# Substitutions in a minibinder against an ABM domain-containing protein

The starting design is a 69-residue minibinder that lays its second helix against an ABM domain-containing protein from Alteromonadales. Every structure and binding effect described here is predicted by computation, and none has been measured.

Target sequence: MYKIRTSIVEYVEFKPLNGVKDEQMFSALKETDSLLQDIKGFKSRLIAKSDQIFVEVVYWDSQEEASKGLKIFQEDIRSKNLFNLIDKDTVTIRYSSIVDL

Starting design: NFDGWSPEEKREMAKILRRIIRELKAKIADLKSQIAASSDKKLKKALEEMLYNAEWAHIIAKADLNEVQ

Folding the sequences together gives this model.
Amino acid sequence: MYKIRTSIVEYVEFKPLNGVKDEQMFSALKETDSLLQDIKGFKSRLIAKSDQIFVEVVYWDSQEEASKGLKIFQEDIRSKNLFNLIDKDTVTIRYSSIVDL
Amino acid sequence: NFDGWSPEEKREMAKILRRIIRELKAKIADLKSQIAASSDKKLKKALEEMLYNAEWAHIIAKADLNEVQ
């Protein structure tokens, strides 16, 4: 018997613009830490990378909180440095329900 | 999310999203052109804000299209 939780996972994948160094990406991602902590429903974020591909796995209390959180994130100045370093054409976002086995 | 939508509802939403994505790509290209041609600092700043919002909308529309397909 399994259960599908209300809480969800947001998977984000992107590549930096050509010439952007890893240190720049790390610094820009770090700048978003306090922003995420200010967003209602944010639980945690895991950041990973493979070569040029950066991955964020973000845990939210619900899809509703994640959708509202994305708007807050978009509008806050703390997210703008990161956004300016990203190749926008490479960004993917996917939401998945958490399953308890 | 589109859980519980009929195949017809998903297909119609996909058509809408493809149109929105096409329009956003054109708008983004136009905004970039206007920014490159602009020497008015105040206008350029307004155009850059519009570009930021359009680029976000494009990312979200692409994510929605992938989910509904």
């Amino acid at each position: 018997m399994y259960k599908i939780r209300t809480s969800i996972v947001e998977y984000v994948e992107f590549k930096p613009l050509n010439g952007v160094k890893d240190e720049q990406m790390f610094s820009a991602l770090k700048e978003t830490d306090s922003l995420l902590q200010d967003i209602k429903g944010f639980k945690s974020r895991l950041i990973a990378k493979s070569d040029q591909i950066f991955v964020e796995v973000v845990y939210w209390d619900s899809q509703e909180e994640a959708s509202k959180g994305l708007k807050i994130f978009q509008e806050d100045i703390r997210s703008k440095n990161l956004f300016n370093l990203i190749d926008k054409d490479t960004v993917t976002i996917r939401y998945s329900s958490i399953v308890d086995l | 999310n589109f859980d519980g939508w009929s195949p017809e509802e998903k297909r119609e939403m996909a058509k809408i999203l493809r149109r929105i994505i096409r329009e956003l790509k054109a708008k983004i290209a136009d905004l970039k052109s206007q920014i490159a041609a602009s020497s008015d600092k105040k206008l350029k700043k307004a155009l850059e804000e519009m570009l930021y919002n359009a680029e976000w909308a494009h990312i979200i529309a692409k994510a929605d299209l992938n989910e509904v397909q």

The binder's Trp56 rests against the target's Leu70, Phe73, Gln74 and Phe83, all in helices. One turn earlier, Tyr52 lies against target Gln74, Lys80 and Phe83 and hydrogen-bonds to the Gln74 backbone, while Glu55 meets target Phe83 and Lys88. Further along, Ile59 touches target Phe83, Lys88, Val91 and Ile93, Ile60 reaches Leu70, and Ala63 sits against Ile93 on a strand.

Each mutant is made from the baseline, the best design so far, and compared with it.

## Asn53 to Phe, Glu55 to Asp and Ile60 to Val

Together, these substitutions are predicted to destabilize the complex severely, and no reliable pose emerges. Asp55 and Val60 each shorten a side chain that met the target, at Phe83 and Lys88 or at Leu70, while Phe53 adds bulk where Asn only grazed target Gln74. Their effects cannot be separated.

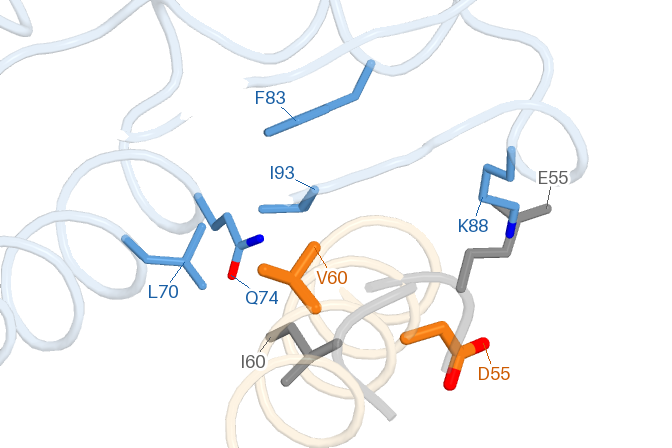
Ile60 to Val and Glu55 to Asp near target Leu70, Phe83 and Lys88, with old side chains gray, new ones orange and target residues blue. Only one of the repeated predictions is pictured each time, with dashes for its possible hydrogen bonds; a bond that most other predictions lack is treated as absent in the text.

## Tyr52 to Trp, Asn53 to Leu and Ala63 to Leu

Predicted affinity falls steeply, and the binder cannot be placed with confidence. Trp52 lacks the hydroxyl that Tyr can offer the target's Gln74 backbone, and Leu63 needs more room against target Ile93 than Ala does. Either could matter, as could the peripheral Leu53.

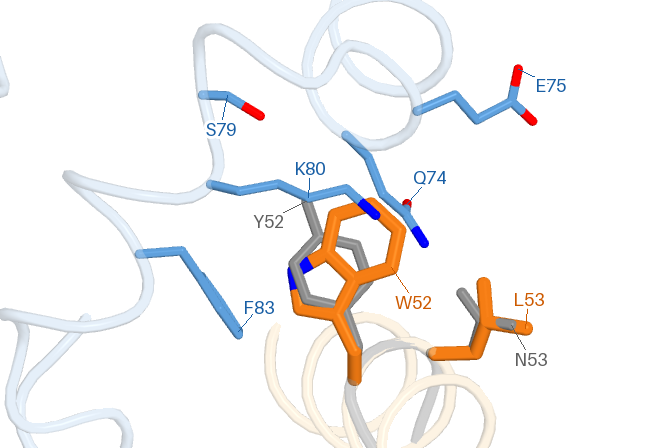
Tyr52 to Trp and Asn53 to Leu, laid onto the earlier pose beside target Gln74, Lys80 and Phe83.

## Tyr52 to Asp, Asn53 to Thr and His58 to Arg

This mutant underperforms by a wide margin in silico and has no dependable pose. Asn53 and His58 only brushed target Gln74 and Asp89, whereas Tyr52 was extensively engaged. Replacing its ring with a short carboxylate beside target Phe83 is therefore the likeliest cost, though it is not isolated.

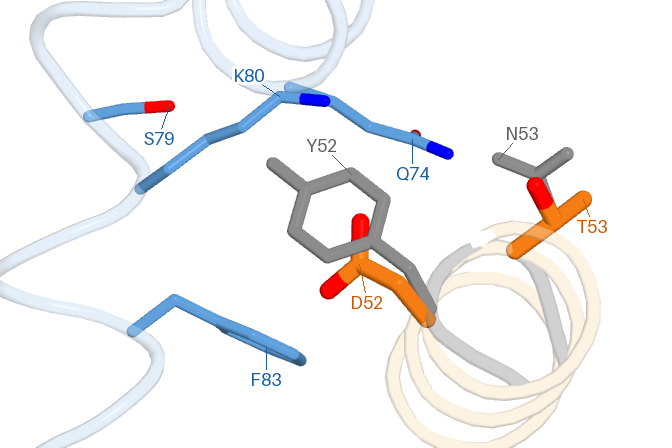
Tyr52 to Asp and Asn53 to Thr, superimposed on the earlier pose near target Gln74, Lys80 and Phe83.

## Tyr52 to Arg, Asn53 to Ser and Glu55 to Gln

The combination is predicted to destabilize the complex greatly, leaving its geometry uncertain. Arg52 adds a positive charge near target Lys80, and Gln55 removes a negative one near target Lys88. Both could be unfavorable beside lysines, though a contribution from Ser53 cannot be excluded.

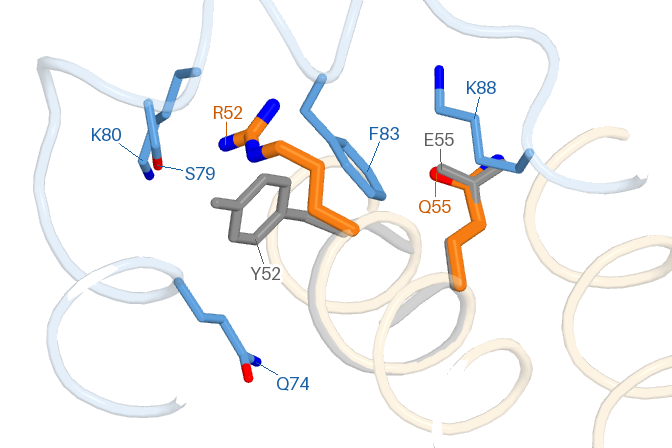
Tyr52 to Arg and Glu55 to Gln, placed on the earlier pose by target Lys80, Phe83 and Lys88.

## Glu67 to Gln

Predicted affinity rises with this substitution. Near the binder's C-terminus, Glu67 had no persistent partner, but Gln67 hydrogen-bonds to the target's Gln63, and neighboring Asn66 comes to rest on target Arg94. An amide keeps the reach of Glu while adding the ability to donate hydrogen bonds, which may help secure this end of the helix. Gln67 enters the baseline.

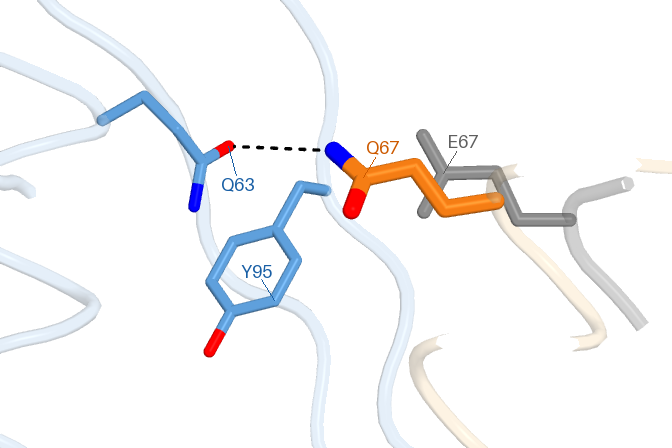
Glu67 to Gln, with target Gln63 and Tyr95.

## Gln67 to Asn

The mutant underperforms the new baseline in silico. One methylene shorter, Asn67 bonds to the backbone of target Tyr95 instead of to target Gln63, and the binder's Asn66 loses its contact with Arg94. The amide alone seems insufficient without the length of Gln, which is retained.

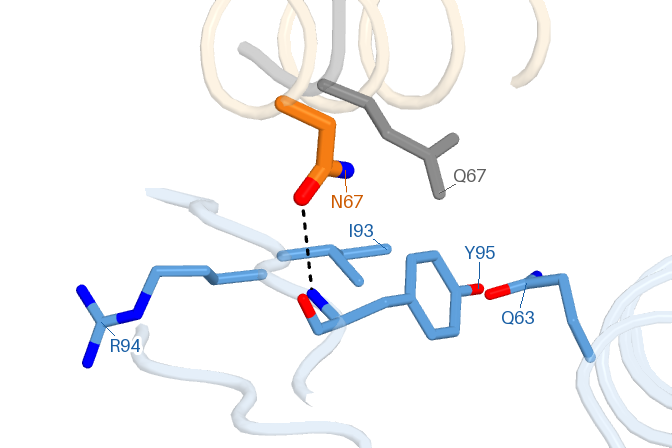
Gln67 to Asn, beside target Gln63, Ile93, Arg94 and Tyr95.

## Trp56 to Phe

This single substitution is predicted to destabilize the complex strongly, and no credible pose remains. Trp56 spans the target's Leu70, Phe73, Gln74 and Phe83. Phe preserves aromatic character with a smaller surface, so the result suggests that this largely nonpolar patch needs the full indole.

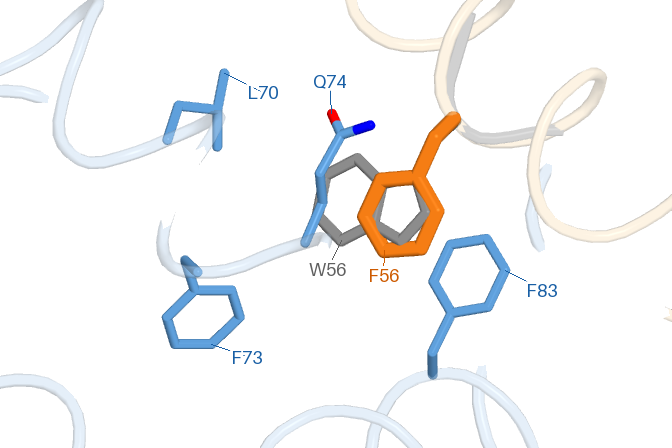
Trp56 to Phe, overlaid on the earlier pose among target Leu70, Phe73, Gln74 and Phe83.

## Glu49 to Gln, Ala63 to Gly and Gln67 to Pro

A large fall in predicted affinity follows, with the binder's position unresolved. Glu49 had no lasting contact, but Gly63 removes the methyl that met target Ile93, and Pro67 cannot make the side-chain bond to target Gln63. Gly and Pro also tend to weaken helices, so the end of the binding helix may fray.

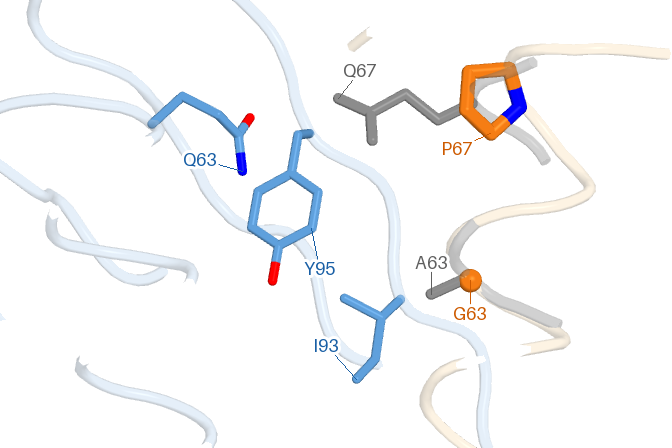
Gln67 to Pro and Ala63 to Gly, mapped onto the earlier pose near target Gln63, Ile93 and Tyr95.

## Glu49 to Asp, Glu55 to Leu and Ala63 to Val

In silico, this mutant underperforms heavily. Asp49 stays clear of the target, Leu55 still meets target Phe83 and Lys88, and Val63 still meets Ile93. The losses lie elsewhere: the binder's Tyr52 gives up its bond to Gln74, Ile59 parts from Ile93, and Ile60 from Leu70. Branched side chains at 55 or 63 may keep their own partners while shifting the helix away from others.

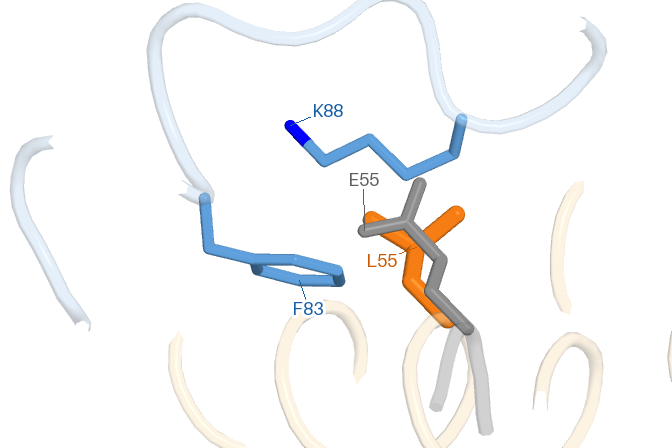
Glu55 to Leu, against target Phe83 and Lys88.

## Tyr52 to Ala, Ala63 to Gly and Gln67 to Leu

These substitutions are predicted to destabilize the complex markedly, and the modelled pose is unreliable. Ala52 lacks the ring that covered target Gln74, Lys80 and Phe83, Gly63 offers no side chain to Ile93, and Leu67 cannot bond to target Gln63. Both ends of the interface probably suffer, in unknown proportions.

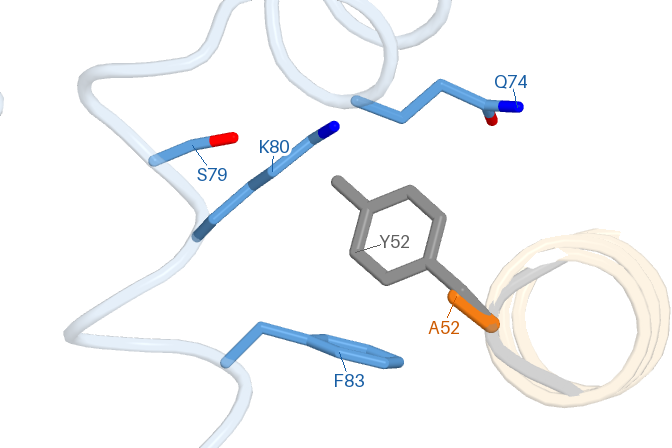
Tyr52 to Ala, set onto the earlier pose with target Gln74, Ser79, Lys80 and Phe83.

## Ile59 to Phe

Predicted affinity drops sharply, and no trustworthy arrangement is found. In the baseline, Ile59 fits among target Phe83, Val91 and Ile93, where helix, loop and strand come together. Phe is also hydrophobic, so its larger, rigid ring is the probable difficulty.

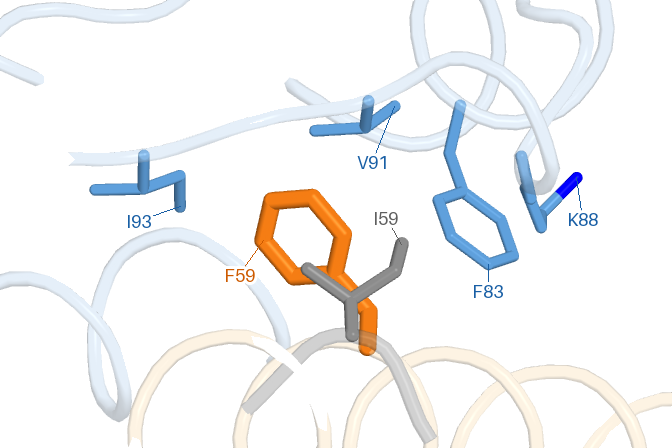
Ile59 to Phe, among target Phe83, Lys88, Val91 and Ile93.

## Glu55 to Phe

The mutant greatly underperforms in silico, again without a convincing pose. Glu55 lies along target Phe83 and Lys88, and can offer methylenes to the first and a complementary charge to the second. Phe is bulkier and neutral. Since mutants carrying Asp, Gln or Leu here also fare poorly, both length and charge may count, although only Phe is tested alone.

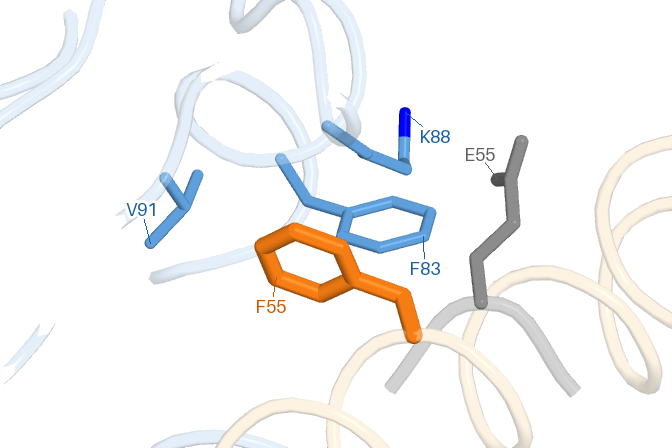
Glu55 to Phe, near target Phe83, Lys88 and Val91.

## Glu55 to Asp, Ile60 to Glu and Lys62 to Arg

A major destabilization of the complex is predicted, with no well-defined placement. Asp55 has less reach toward target Phe83 and Lys88, and Glu60 puts a charge where Ile met the nonpolar Leu70. Arg62 replaces a Lys that only skimmed target Lys88, Asp89 and Val91. The combined result does not reveal what each does alone.

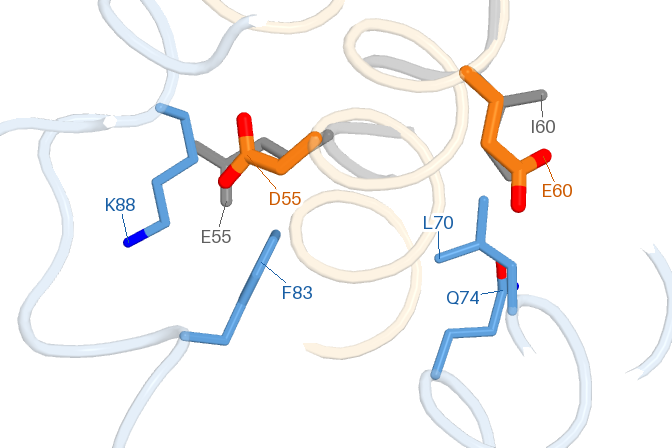
Glu55 to Asp and Ile60 to Glu, laid onto the earlier pose by target Leu70, Phe83 and Lys88.

## Met13 to Glu, Ser39 to Thr and Lys62 to Arg

This mutant outperforms the baseline in silico. Positions 13, in the first helix, and 39, in a loop, make no sustained target contact before or after. Arg62, however, hydrogen-bonds to the backbone of target Lys88 and Val91 and lies against Asp89. Its guanidinium can donate in several directions, which suits exposed carbonyls.

Nearby contacts rearrange. The binder's Ile59 trades target Ile93 for Lys88, Asn66 exchanges packing on Arg94 for a backbone hydrogen bond to it, and Gln67 switches from target Gln63 to the Tyr95 backbone. Arg62 is the most plausible source of the gain, but it is not isolated. If so, its companions in the preceding mutant masked its benefit. All three substitutions are carried forward.

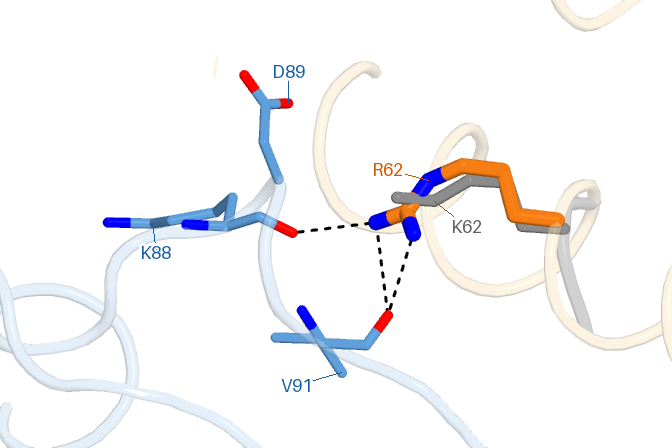
Lys62 to Arg, with target Lys88, Asp89 and Val91.

## Ala63 to Gln

Here predicted affinity falls a long way. Gln63 on the binder keeps the contact with target Ile93 and adds Tyr95, while Tyr52 gains a bond to target Ser79 and Ile59 regains Ile93. Yet Asn66 loses its bond to Arg94, and Gln67 loses both its bond and its packing with Tyr95. The longer side chain appears to displace the helix end from the target's strand, which the added contacts do not offset.

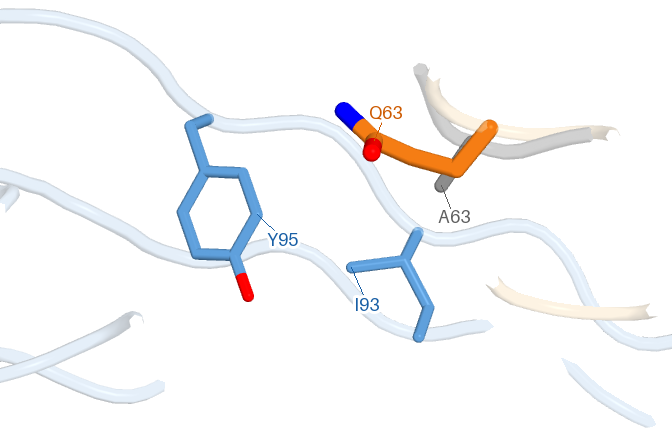
Ala63 to Gln, against target Ile93 and Tyr95.

## Asn53 to Tyr

This substitution is predicted to destabilize the complex. Asn53 has no regular partner in the baseline, whereas Tyr53 lies against target Glu75 and hydrogen-bonds to it. The contacts do not explain the decline, but they show that an added hydrogen bond need not improve a design.

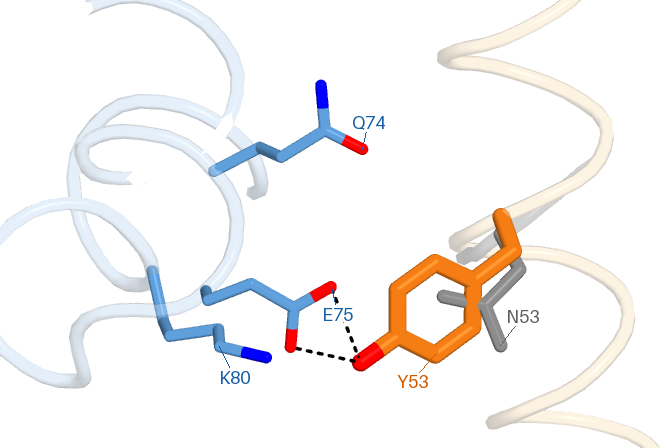
Asn53 to Tyr, near target Gln74, Glu75 and Lys80.

## Tyr52 to Phe, Trp56 to Met and Ile60 to Val

Although each substitution is fairly conservative, the mutant underperforms substantially in silico. Phe52 loses the bond to target Gln74 and the contact with Lys80, Met56 no longer reaches Leu70 or Phe73, and Val60 scarcely meets Leu70. Both Phe52 and Met56 now touch target Lys88.

The binder's Glu55 gains a salt bridge to Lys88 and Ile59 picks up Ile93, but both leave Phe83, and Asn66 loses its bond to Arg94. The smaller side chains seem to let the helix slip off the nonpolar patch.

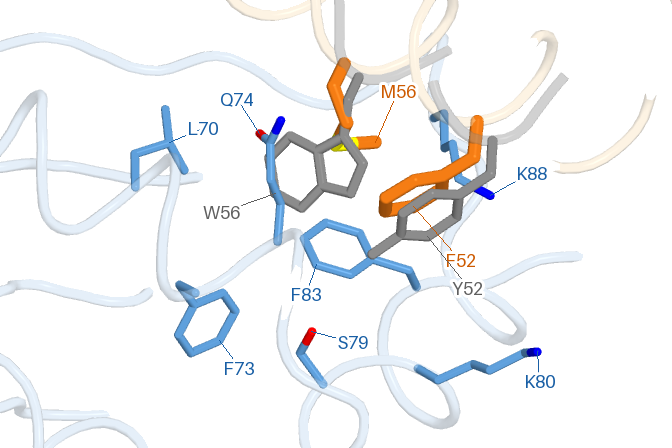
Tyr52 to Phe and Trp56 to Met, with target Leu70, Phe73, Gln74, Lys80, Phe83 and Lys88.

## Glu23 to Asp

Predicted affinity is essentially unchanged. Position 23 lies in the binder's first helix, and neither residue makes lasting contact with the target. A neutral result fits a substitution that preserves charge away from the interface, and the baseline keeps Glu23.

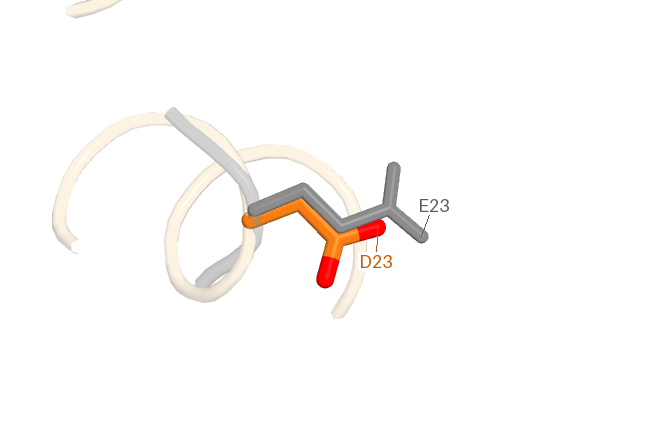
Glu23 to Asp, with no target residue close enough to be drawn.

## The final design and the target's preferences

The best design combines Glu67 to Gln with Met13 to Glu, Ser39 to Thr and Lys62 to Arg. It far outperforms the starting design in silico, and its interface is predicted with confidence.

Final design: NFDGWSPEEKREEAKILRRIIRELKAKIADLKSQIAASTDKKLKKALEEMLYNAEWAHIIARADLNQVQ

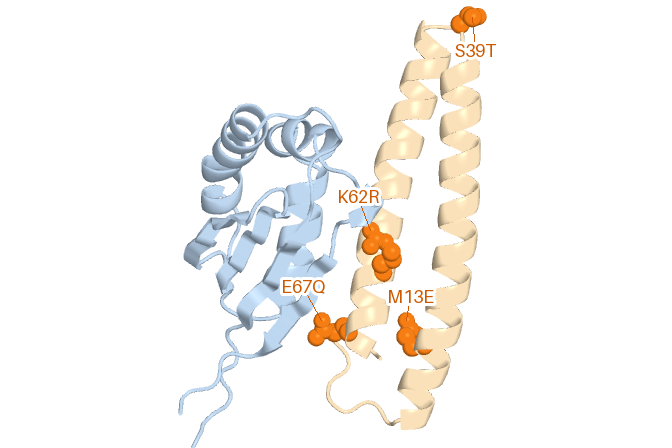
The whole final complex, with the target pale blue, the binder pale orange and side chains that differ from the start as orange spheres.

The predictions favor keeping the original core of the second helix. The binder's Trp56 supplies a broad aromatic surface for target Leu70, Phe73, Gln74 and Phe83, and Ile59 a compact aliphatic one beside Phe83 and Val91. Glu55 offers a long acidic side chain near target Lys88, and Ala63 a small one against Ile93. Tyr52, with its ring and its bond to target Gln74, and Ile60, against Leu70, also appear worth keeping, though they are changed only in combinations.

Toward the C-terminus, the predictions favor long hydrogen-bond donors: Gln67 beside target Tyr95 and, less certainly, Arg62 at the backbone of Lys88 and Val91, with Asn66 bonding to Arg94 between them. They disfavor a smaller ring at 56, a shorter amide at 67, aromatic replacements at 53, 55 or 59, and added bulk at 63, even where a substitution creates new contacts of its own.